User: What surface does this antibody Fv cover on its target, the molybdopterin synthase sulfur carrier subunit from Planctomycetia?

Target: MTLTVLLFARAKELVQRDAVSVILPPSATVGDLRSRLAAEFPQLSSLLGVCVIAVNHDFADDSRGLLPSDEIAVIPPVSGG

Starting design: VH: QVQLQESGPGLVKPSETLSLTCTVSGFISLEDRFHWVRQAPGKGLEWLGVIEVDGSTDYNTPFTSRLTISVDTSKNQFSLKLSSVTAADTAVYYCARTRVVSLSHWGQGTLVTVSS VL: EIVLTQSPDFQSVTPKEKVTITCRASQSVITNLHWYQQKPDQSPKLLIKHATTLASGIPSRFSGSGSGTDFTLTINSLEAEDAATYYCQQSLGTVSTFGQGTKLEIK

Structure prediction before any mutation:
Amino acid sequence: MTLTVLLFARAKELVQRDAVSVILPPSATVGDLRSRLAAEFPQLSSLLGVCVIAVNHDFADDSRGLLPSDEIAVIPPVSGG
Amino acid sequence: QVQLQESGPGLVKPSETLSLTCTVSGFISLEDRFHWVRQAPGKGLEWLGVIEVDGSTDYNTPFTSRLTISVDTSKNQFSLKLSSVTAADTAVYYCARTRVVSLSHWGQGTLVTVSS
Amino acid sequence: EIVLTQSPDFQSVTPKEKVTITCRASQSVITNLHWYQQKPDQSPKLLIKHATTLASGIPSRFSGSGSGTDFTLTINSLEAEDAATYYCQQSLGTVSTFGQGTKLEIK
């Protein structure tokens, strides 16, 4: 399945794109996405460990299953924010 | 349903700063991005820049020295300031929102005329 | 900067005909290309996102195709209300650009 992943703040800066497409197997989880993003975009690997991943506007843990229709965002921590 | 409304002075003198506000009605999510786009009379659309809810911005290259976009989440507002304006900055200014990747919601636009 | 060049700049068209508008990018934008319709004195309206996906509420006579550098907007069986200016937009990186526009008028 192909997923569109929105990149915010530092994640956007490191990739120089505000969104990317990622291909994952059916039944992949947020954890699988996090690993795939780190592999495809090595510049993100240290940042991804501290990012929250939102799925359909809700913060999701790594066990959350993903669907092709999901809206996905990588949100780095913000200070004072 | 999100609605966007531009506001600000319709007339600005050359060399001064053009200042506009976009007021957002409805819920603002951390995934929202807010854009400014302008259109000179009889001309095409020109993308100016974008801001995220946390204040992160990206500007179109010709405007990096003159453009500031800011957000005030307590008022559900984001703003545009364009310094040192000339007649070439006369345009309708639109604010617009993306939540995913495309500009799905637009304000009505506000005409700003730069003239002495 | 990624430059988008639309063709034609202007076209006078007859109702019920098929109309095609092209957008060429100066470098690959993959499928990060969107189409907008703007009627006189109105805000732009999203028609097609990601090159091929019809936006909500848009009639099925509109379709988009292409990837990389060459993209097409097609209107099958043109209607009178389709008289407007059409813009392509790329969103590949963090800075976006629009094409110069294509104006359609009805004979």
């Amino acid at each position: 399945m192909t997923l569109t992943v929105l990149l915010f703040a530092r994640a956007k800066e490191l990739v120089q794109r505000d969104a990317v497409s990622v291909i994952l197997p059916p039944s992949a989880t947020v954890g699988d996405l996090r690993s795939r993003l780190a592999a495809e975009f090595p510049q993100l690997s240290s940042l991804l460990g501290v990012c929250v991943i939102a799925v359909n506007h809700d913060f999701a843990d790594d066990s959350r299953g993903l669907l092709p229709s999901d809206e996905i965002a990588v949100i780095p921590p913000v200070s004072g924010g | 349903q999100v609605q966007l409304q531009e506001s600000g002075p319709g007339l600005v003198k050359p060399s001064e700063t053009l200042s506009l506000t976009c007021t957002v009605s409805g819920f603002i999510s951390l995934e929202d991005r807010f854009h400014w786009v302008r259109q000179a009379p009889g001309k095409g659309l020109e993308w100016l820049g974008v801001i995220e809810v946390d204040g992160s911005t990206d500007y179109n290259t010709p405007f990096t020295s003159r453009l500031t976009i800011s957000v005030d989440t307590s008022k559900n507002q984001f703003s545009l300031k364009l310094s040192s304006v000339t007649a070439a900055d006369t345009a309708v200014y639109y604010c617009a929102r993306t939540r995913v990747v495309s500009l799905s919601h637009w304000g009505q636009g506000t005409l700003v005329t730069v003239s002495s | 900067e990624i430059v988008l060049t639309q063709s034609p700049d202007f076209q006078s068209v007859t109702p019920k005909e098929k109309v095609t508008i092209t957008c060429r990018a100066s470098q690959s934008v993959i499928t990060n290309l969107h189409w907008y319709q703007q009627k006189p004195d109105q805000s732009p309206k999203l028609l097609i996102k990601h090159a091929t996906t019809l936006a909500s509420g848009i009639p099925s006579r509109f379709s988009g195709s292409g990837s990389g550098t060459d993209f097409t907007l097609t209107i099958n069986s043109l209607e009178a209300e389709d008289a407007a200016t059409y813009y392509c937009q790329q969103s590949l990186g963090t800075v976006s650009t629009f094409g110069q526009g294509t104006k359609l008028e009805i004979k």

Model: The heavy chain covers a patch around target Phe8, reaching Lys12 on a helix and His57 and Glu71 in loops. The light chain lies by target Gln16 and Arg17. Numbering runs sequentially along each chain. All structures and outcomes here are computed, not measured.

User: How does light T94S affect the favourability of binding?

Model: It is predicted to go down. Light Thr94, in CDR-L3, rests against target Lys12, Gln16 and Arg17. Serine lacks its methyl group, which may cost packing, though the mutant cannot be placed reliably.

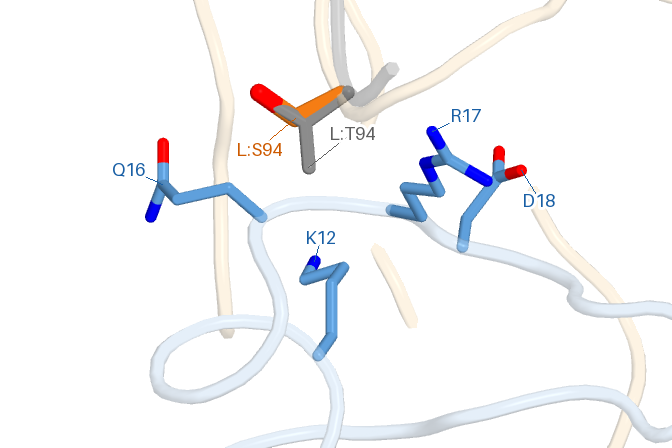
Light T94S is overlaid on the earlier pose by target Lys12, Gln16 and Arg17, with the old side chain gray, the new orange and the target blue. Each close-up shows one of several predicted models, with close polar atoms joined by dashes; only those that persist from model to model count as bonds in the text.

User: Can heavy S56D out-bind the working design?

Model: No, it is expected to fall short. Heavy Ser56, in CDR-H2, hydrogen-bonds to target Lys12. Aspartate might seem a natural partner for lysine, but its position is uncertain, so contacts cannot explain the loss.

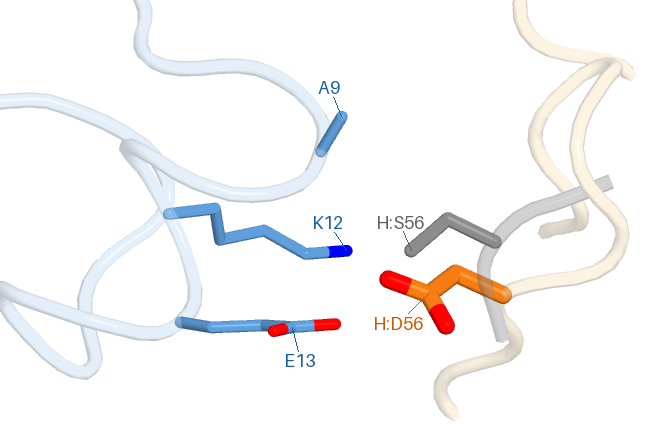
Heavy S56D is shown with target Ala9, Lys12 and Glu13.

User: Does heavy R99W make the association less stable?

Model: Yes, predicted stability falls. Heavy Arg99, in CDR-H3, lies against target His57. A rigid, uncharged ring may suit this polar spot poorly, although no dependable structure confirms that.

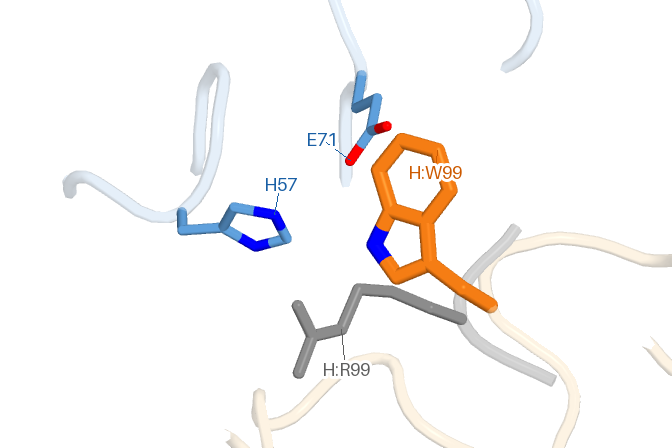
Heavy R99W is laid onto the earlier pose beside target His57 and Glu71.

User: Does heavy E52D raise, lower or preserve binding?

Model: It lowers predicted binding. Heavy Glu52, in CDR-H2, touches target Phe8, forms a salt bridge with Lys12 and hydrogen-bonds to the Ala9 backbone. The mutant's geometry is unresolved, but aspartate keeps the charge while being one carbon shorter, suggesting that reach matters.

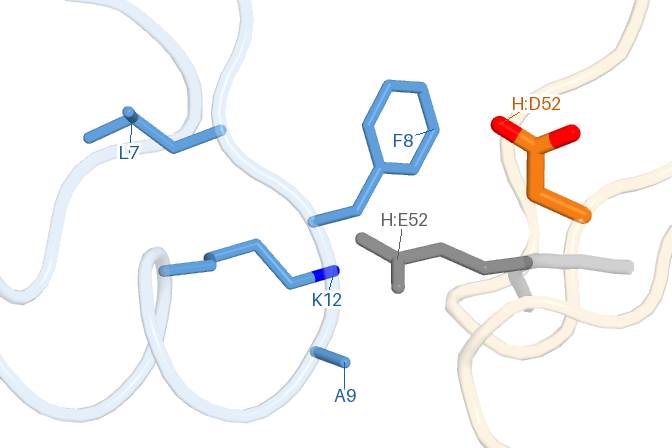
Heavy E52D appears with target Phe8, Ala9 and Lys12.

User: Is heavy R33V a neutral change?

Model: No, it is predicted to be detrimental. Heavy Arg33, in CDR-H1, leans on target Phe8 and Asp18 and hydrogen-bonds to the backbone of Leu7 and Asp18. Where valine settles is unclear, but its side chain cannot make those bonds.

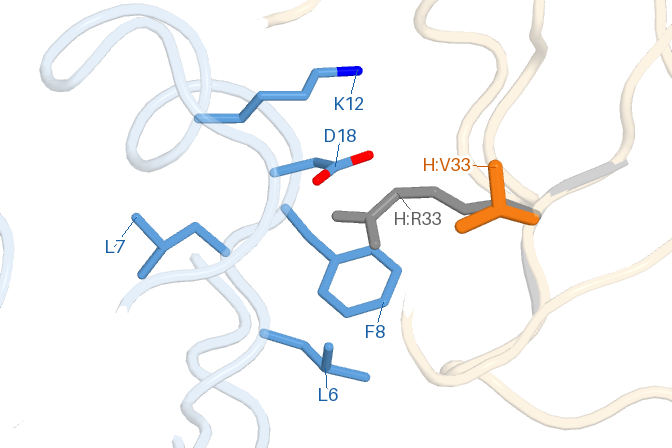
Heavy R33V is superimposed on the earlier pose near target Leu7, Phe8 and Asp18.

User: What does heavy S29L do to the favourability of binding?

Model: The computed favourability drops. Heavy Ser29, in CDR-H1, only grazes target His57, and the mutant has no trustworthy placement, so the cause remains open.

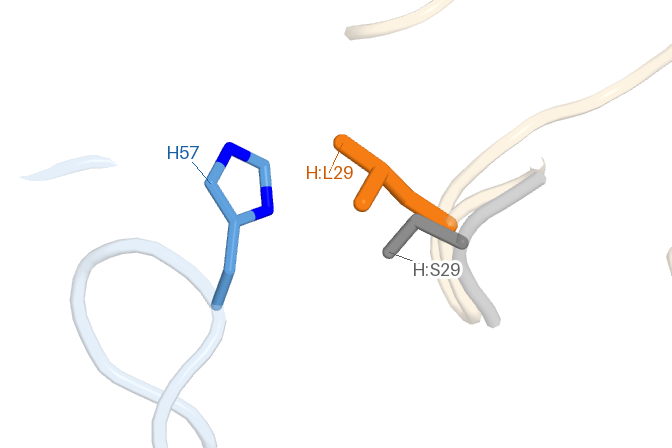
Heavy S29L is overlaid on the earlier pose near target His57.

User: Can heavy L30I beat the working design?

Model: No, the prediction is a tie. Heavy Leu30, in CDR-H1, brushes target Phe8, Phe59 and Ile75, while isoleucine settles against Ile75. These similar hydrophobic residues seem interchangeable here. The start remains the working design.

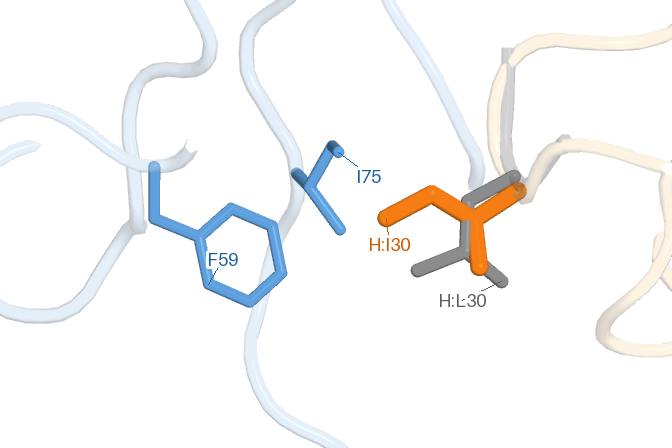
Heavy L30I is shown with target Phe59 and Ile75.

User: Does light L92Y destabilize the association?

Model: No, the modelled association becomes more stable. Light Leu92, in CDR-L3, hardly reaches target Arg17. Tyrosine lies against that arginine and adds a backbone hydrogen bond to it. Aromatic rings pair well with arginine, which plausibly helps. This mutant becomes the working design.

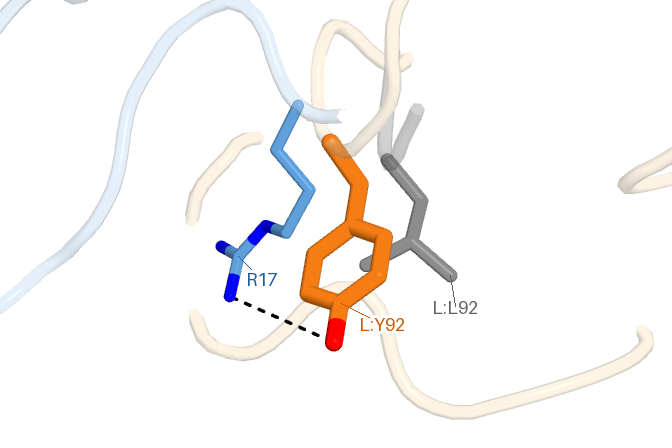
Light L92Y appears beside target Arg17.

User: Is binding raised, lowered or preserved by heavy D32T?

Model: Predicted binding is lowered sharply. Heavy Asp32, in CDR-H1, only skims target Phe8, and the mutant's arrangement is uncertain. Contacts do not explain so large a loss; perhaps the aspartate supports the loop's shape.

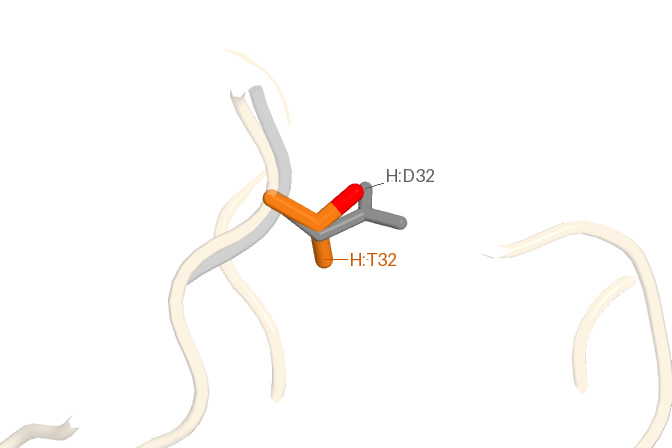
Heavy D32T is shown with no target residue near enough to draw.

User: Is heavy V100E neutral for binding?

Model: Yes, it is predicted to be about neutral. Heavy Val100, in CDR-H3, touches target Glu71, and glutamate puts a like charge nearby. The contacts leave this tolerance unexplained. Valine stays.

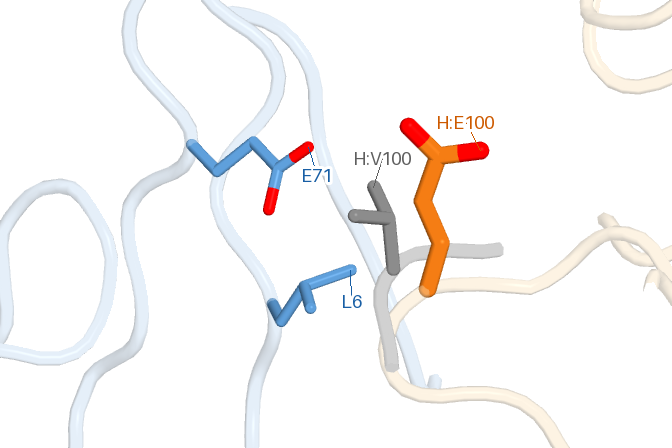
Heavy V100E appears with target Leu6 and Glu71.

User: How does favourability respond to light N32F?

Model: It goes up greatly in the prediction. Light Asn32, in CDR-L1, makes only glancing contact with target Arg17, whereas phenylalanine sits against target Ala19 and Val20 on a strand. Covering that nonpolar surface probably drives the gain. The change joins light Tyr92 in the working design.

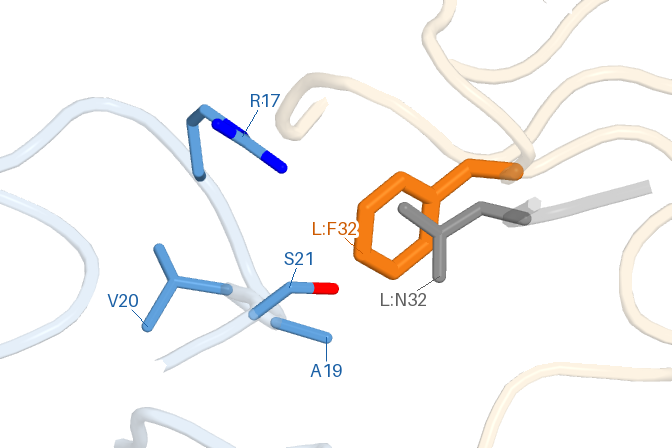
Light N32F is shown with target Arg17, Ala19 and Val20.

User: Can heavy S56K out-bind that design?

Model: No, it is predicted to fall far short. Lysine trades serine's hydrogen bond to target Lys12 for a salt bridge with target Glu13, while heavy Arg33 now sits close to the like-charged Lys12. Repulsion may contribute, but aspartate also loses here, so a small, neutral residue seems to fit best.

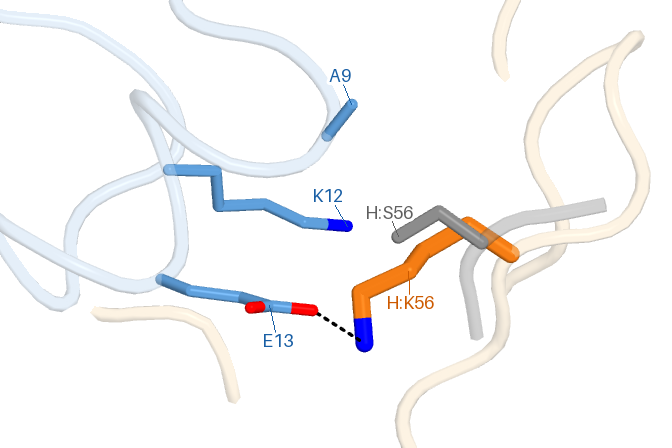
Heavy S56K appears with target Lys12 and Glu13.

User: Does heavy E31K make the complex less stable?

Model: Yes, computed stability declines. Heavy Glu31, in CDR-H1, nestles against target Phe8, His57 and Ala73 and hydrogen-bonds to His57. Lysine keeps Phe8 and Ala73, bonds to the backbone of target Asn56 and Glu71, and forms a salt bridge with Glu71. It loses His57, however, and the new contacts apparently do not compensate.

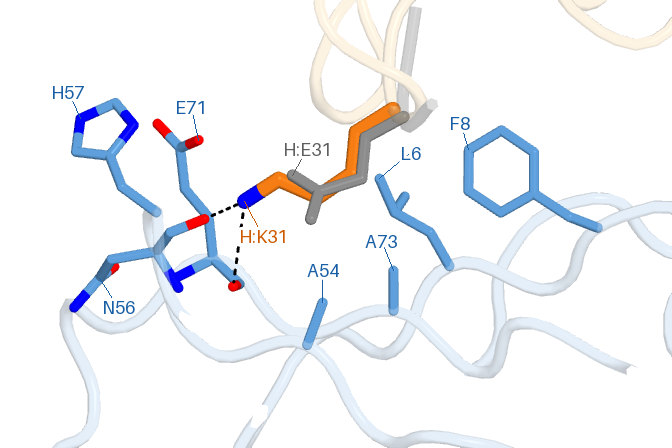
Heavy E31K is shown among target Phe8, Asn56, His57, Glu71 and Ala73.

User: Does heavy E52V raise, lower or preserve binding?

Model: It lowers expected binding severely. No reliable pose emerges, but valine's side chain can neither pair with target Lys12 nor bond to the Ala9 backbone. Together with the aspartate mutant, this suggests that both charge and length count.

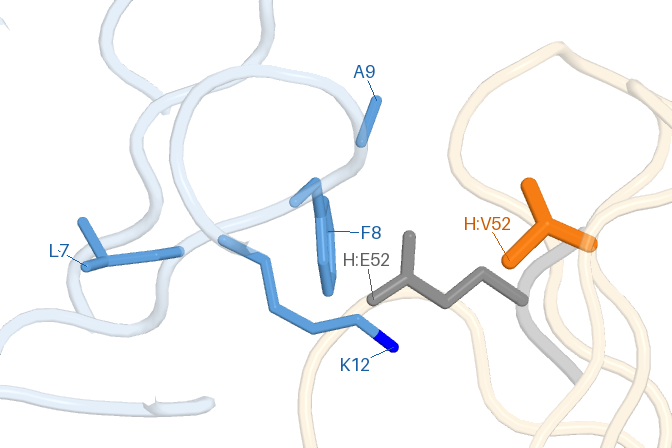
Heavy E52V appears with target Phe8, Ala9 and Lys12.

User: Is heavy E31R a neutral change?

Model: No, it is predicted to be very detrimental. Like glutamate, arginine touches target Phe8 and Ala73 and hydrogen-bonds to His57, and it adds packing and a backbone bond at target Asn56. A bond to His57 is therefore not enough. As with lysine, the positive charge or extra length may be the problem.

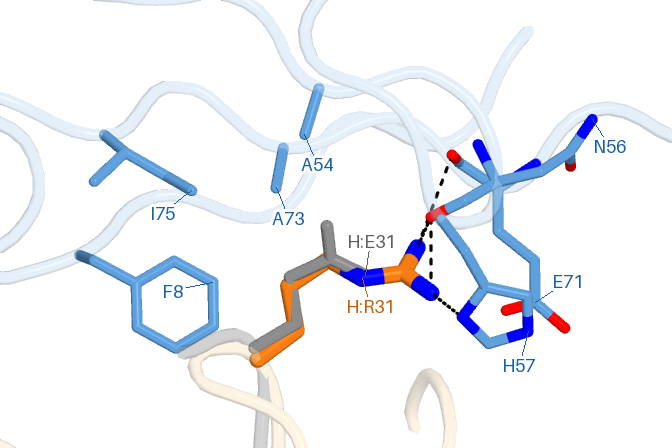
Heavy E31R is shown among target Phe8, Asn56, His57 and Ala73.

User: How does light I30E affect the favourability of binding?

Model: It is predicted to go up. Light Ile30, in CDR-L1, scarcely meets target Arg17, while glutamate forms a salt bridge with it. Light Tyr92 also gains a hydrogen bond to that arginine, so the two may hold it together. The change is kept.

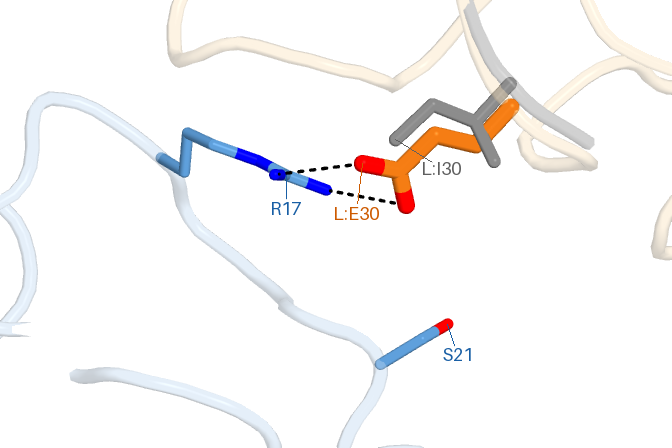
Light I30E appears with target Arg17 and Ser21.

User: Which design is best overall?

Model: The one combining light I30E, N32F and L92Y with the unchanged heavy chain. It is predicted to bind far better than the start, with a confidently modelled interface.

Final design: VH: QVQLQESGPGLVKPSETLSLTCTVSGFISLEDRFHWVRQAPGKGLEWLGVIEVDGSTDYNTPFTSRLTISVDTSKNQFSLKLSSVTAADTAVYYCARTRVVSLSHWGQGTLVTVSS VL: EIVLTQSPDFQSVTPKEKVTITCRASQSVETFLHWYQQKPDQSPKLLIKHATTLASGIPSRFSGSGSGTDFTLTINSLEAEDAATYYCQQSYGTVSTFGQGTKLEIK

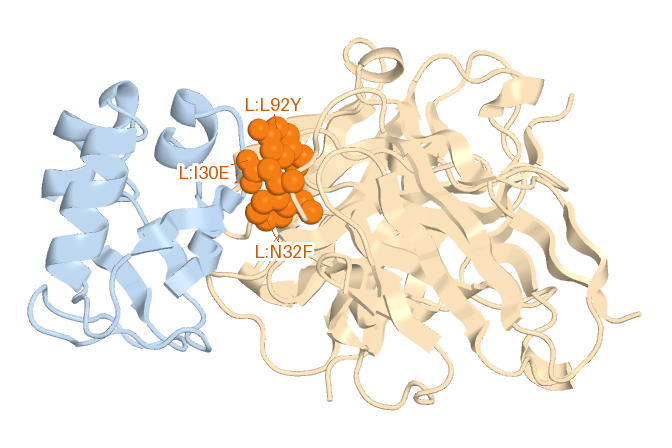
The whole final complex shows the target in pale blue, the binder in pale orange and the side chains that differ from the start as orange spheres.

User: What does this target want from a binder?

Model: On the light chain, the predictions favor an aromatic ring at position 32 over target Ala19 and Val20, and an acid at 30 and tyrosine at 92 around target Arg17. Threonine is preferred to serine at light 94.

On the heavy chain, they favor Glu31 by target Phe8 and His57, Arg33 reaching the target backbone, and the long, acidic Glu52 with the small Ser56 at target Lys12. Heavy Arg99 is also worth keeping, and in the final model it bonds to target His57 and Glu71. Heavy Asp58 pairs with target Lys12 and light His50 bonds to target Thr4, but neither is varied.

Heavy 30 tolerates isoleucine and heavy 100 glutamate, without gain. The predictions argue against positive residues at heavy 31, either charge at heavy 56, and shorter side chains at heavy 33 or 52. They also favor retaining heavy Ser29 and especially Asp32, since little contact with the target does not make a position safe to change.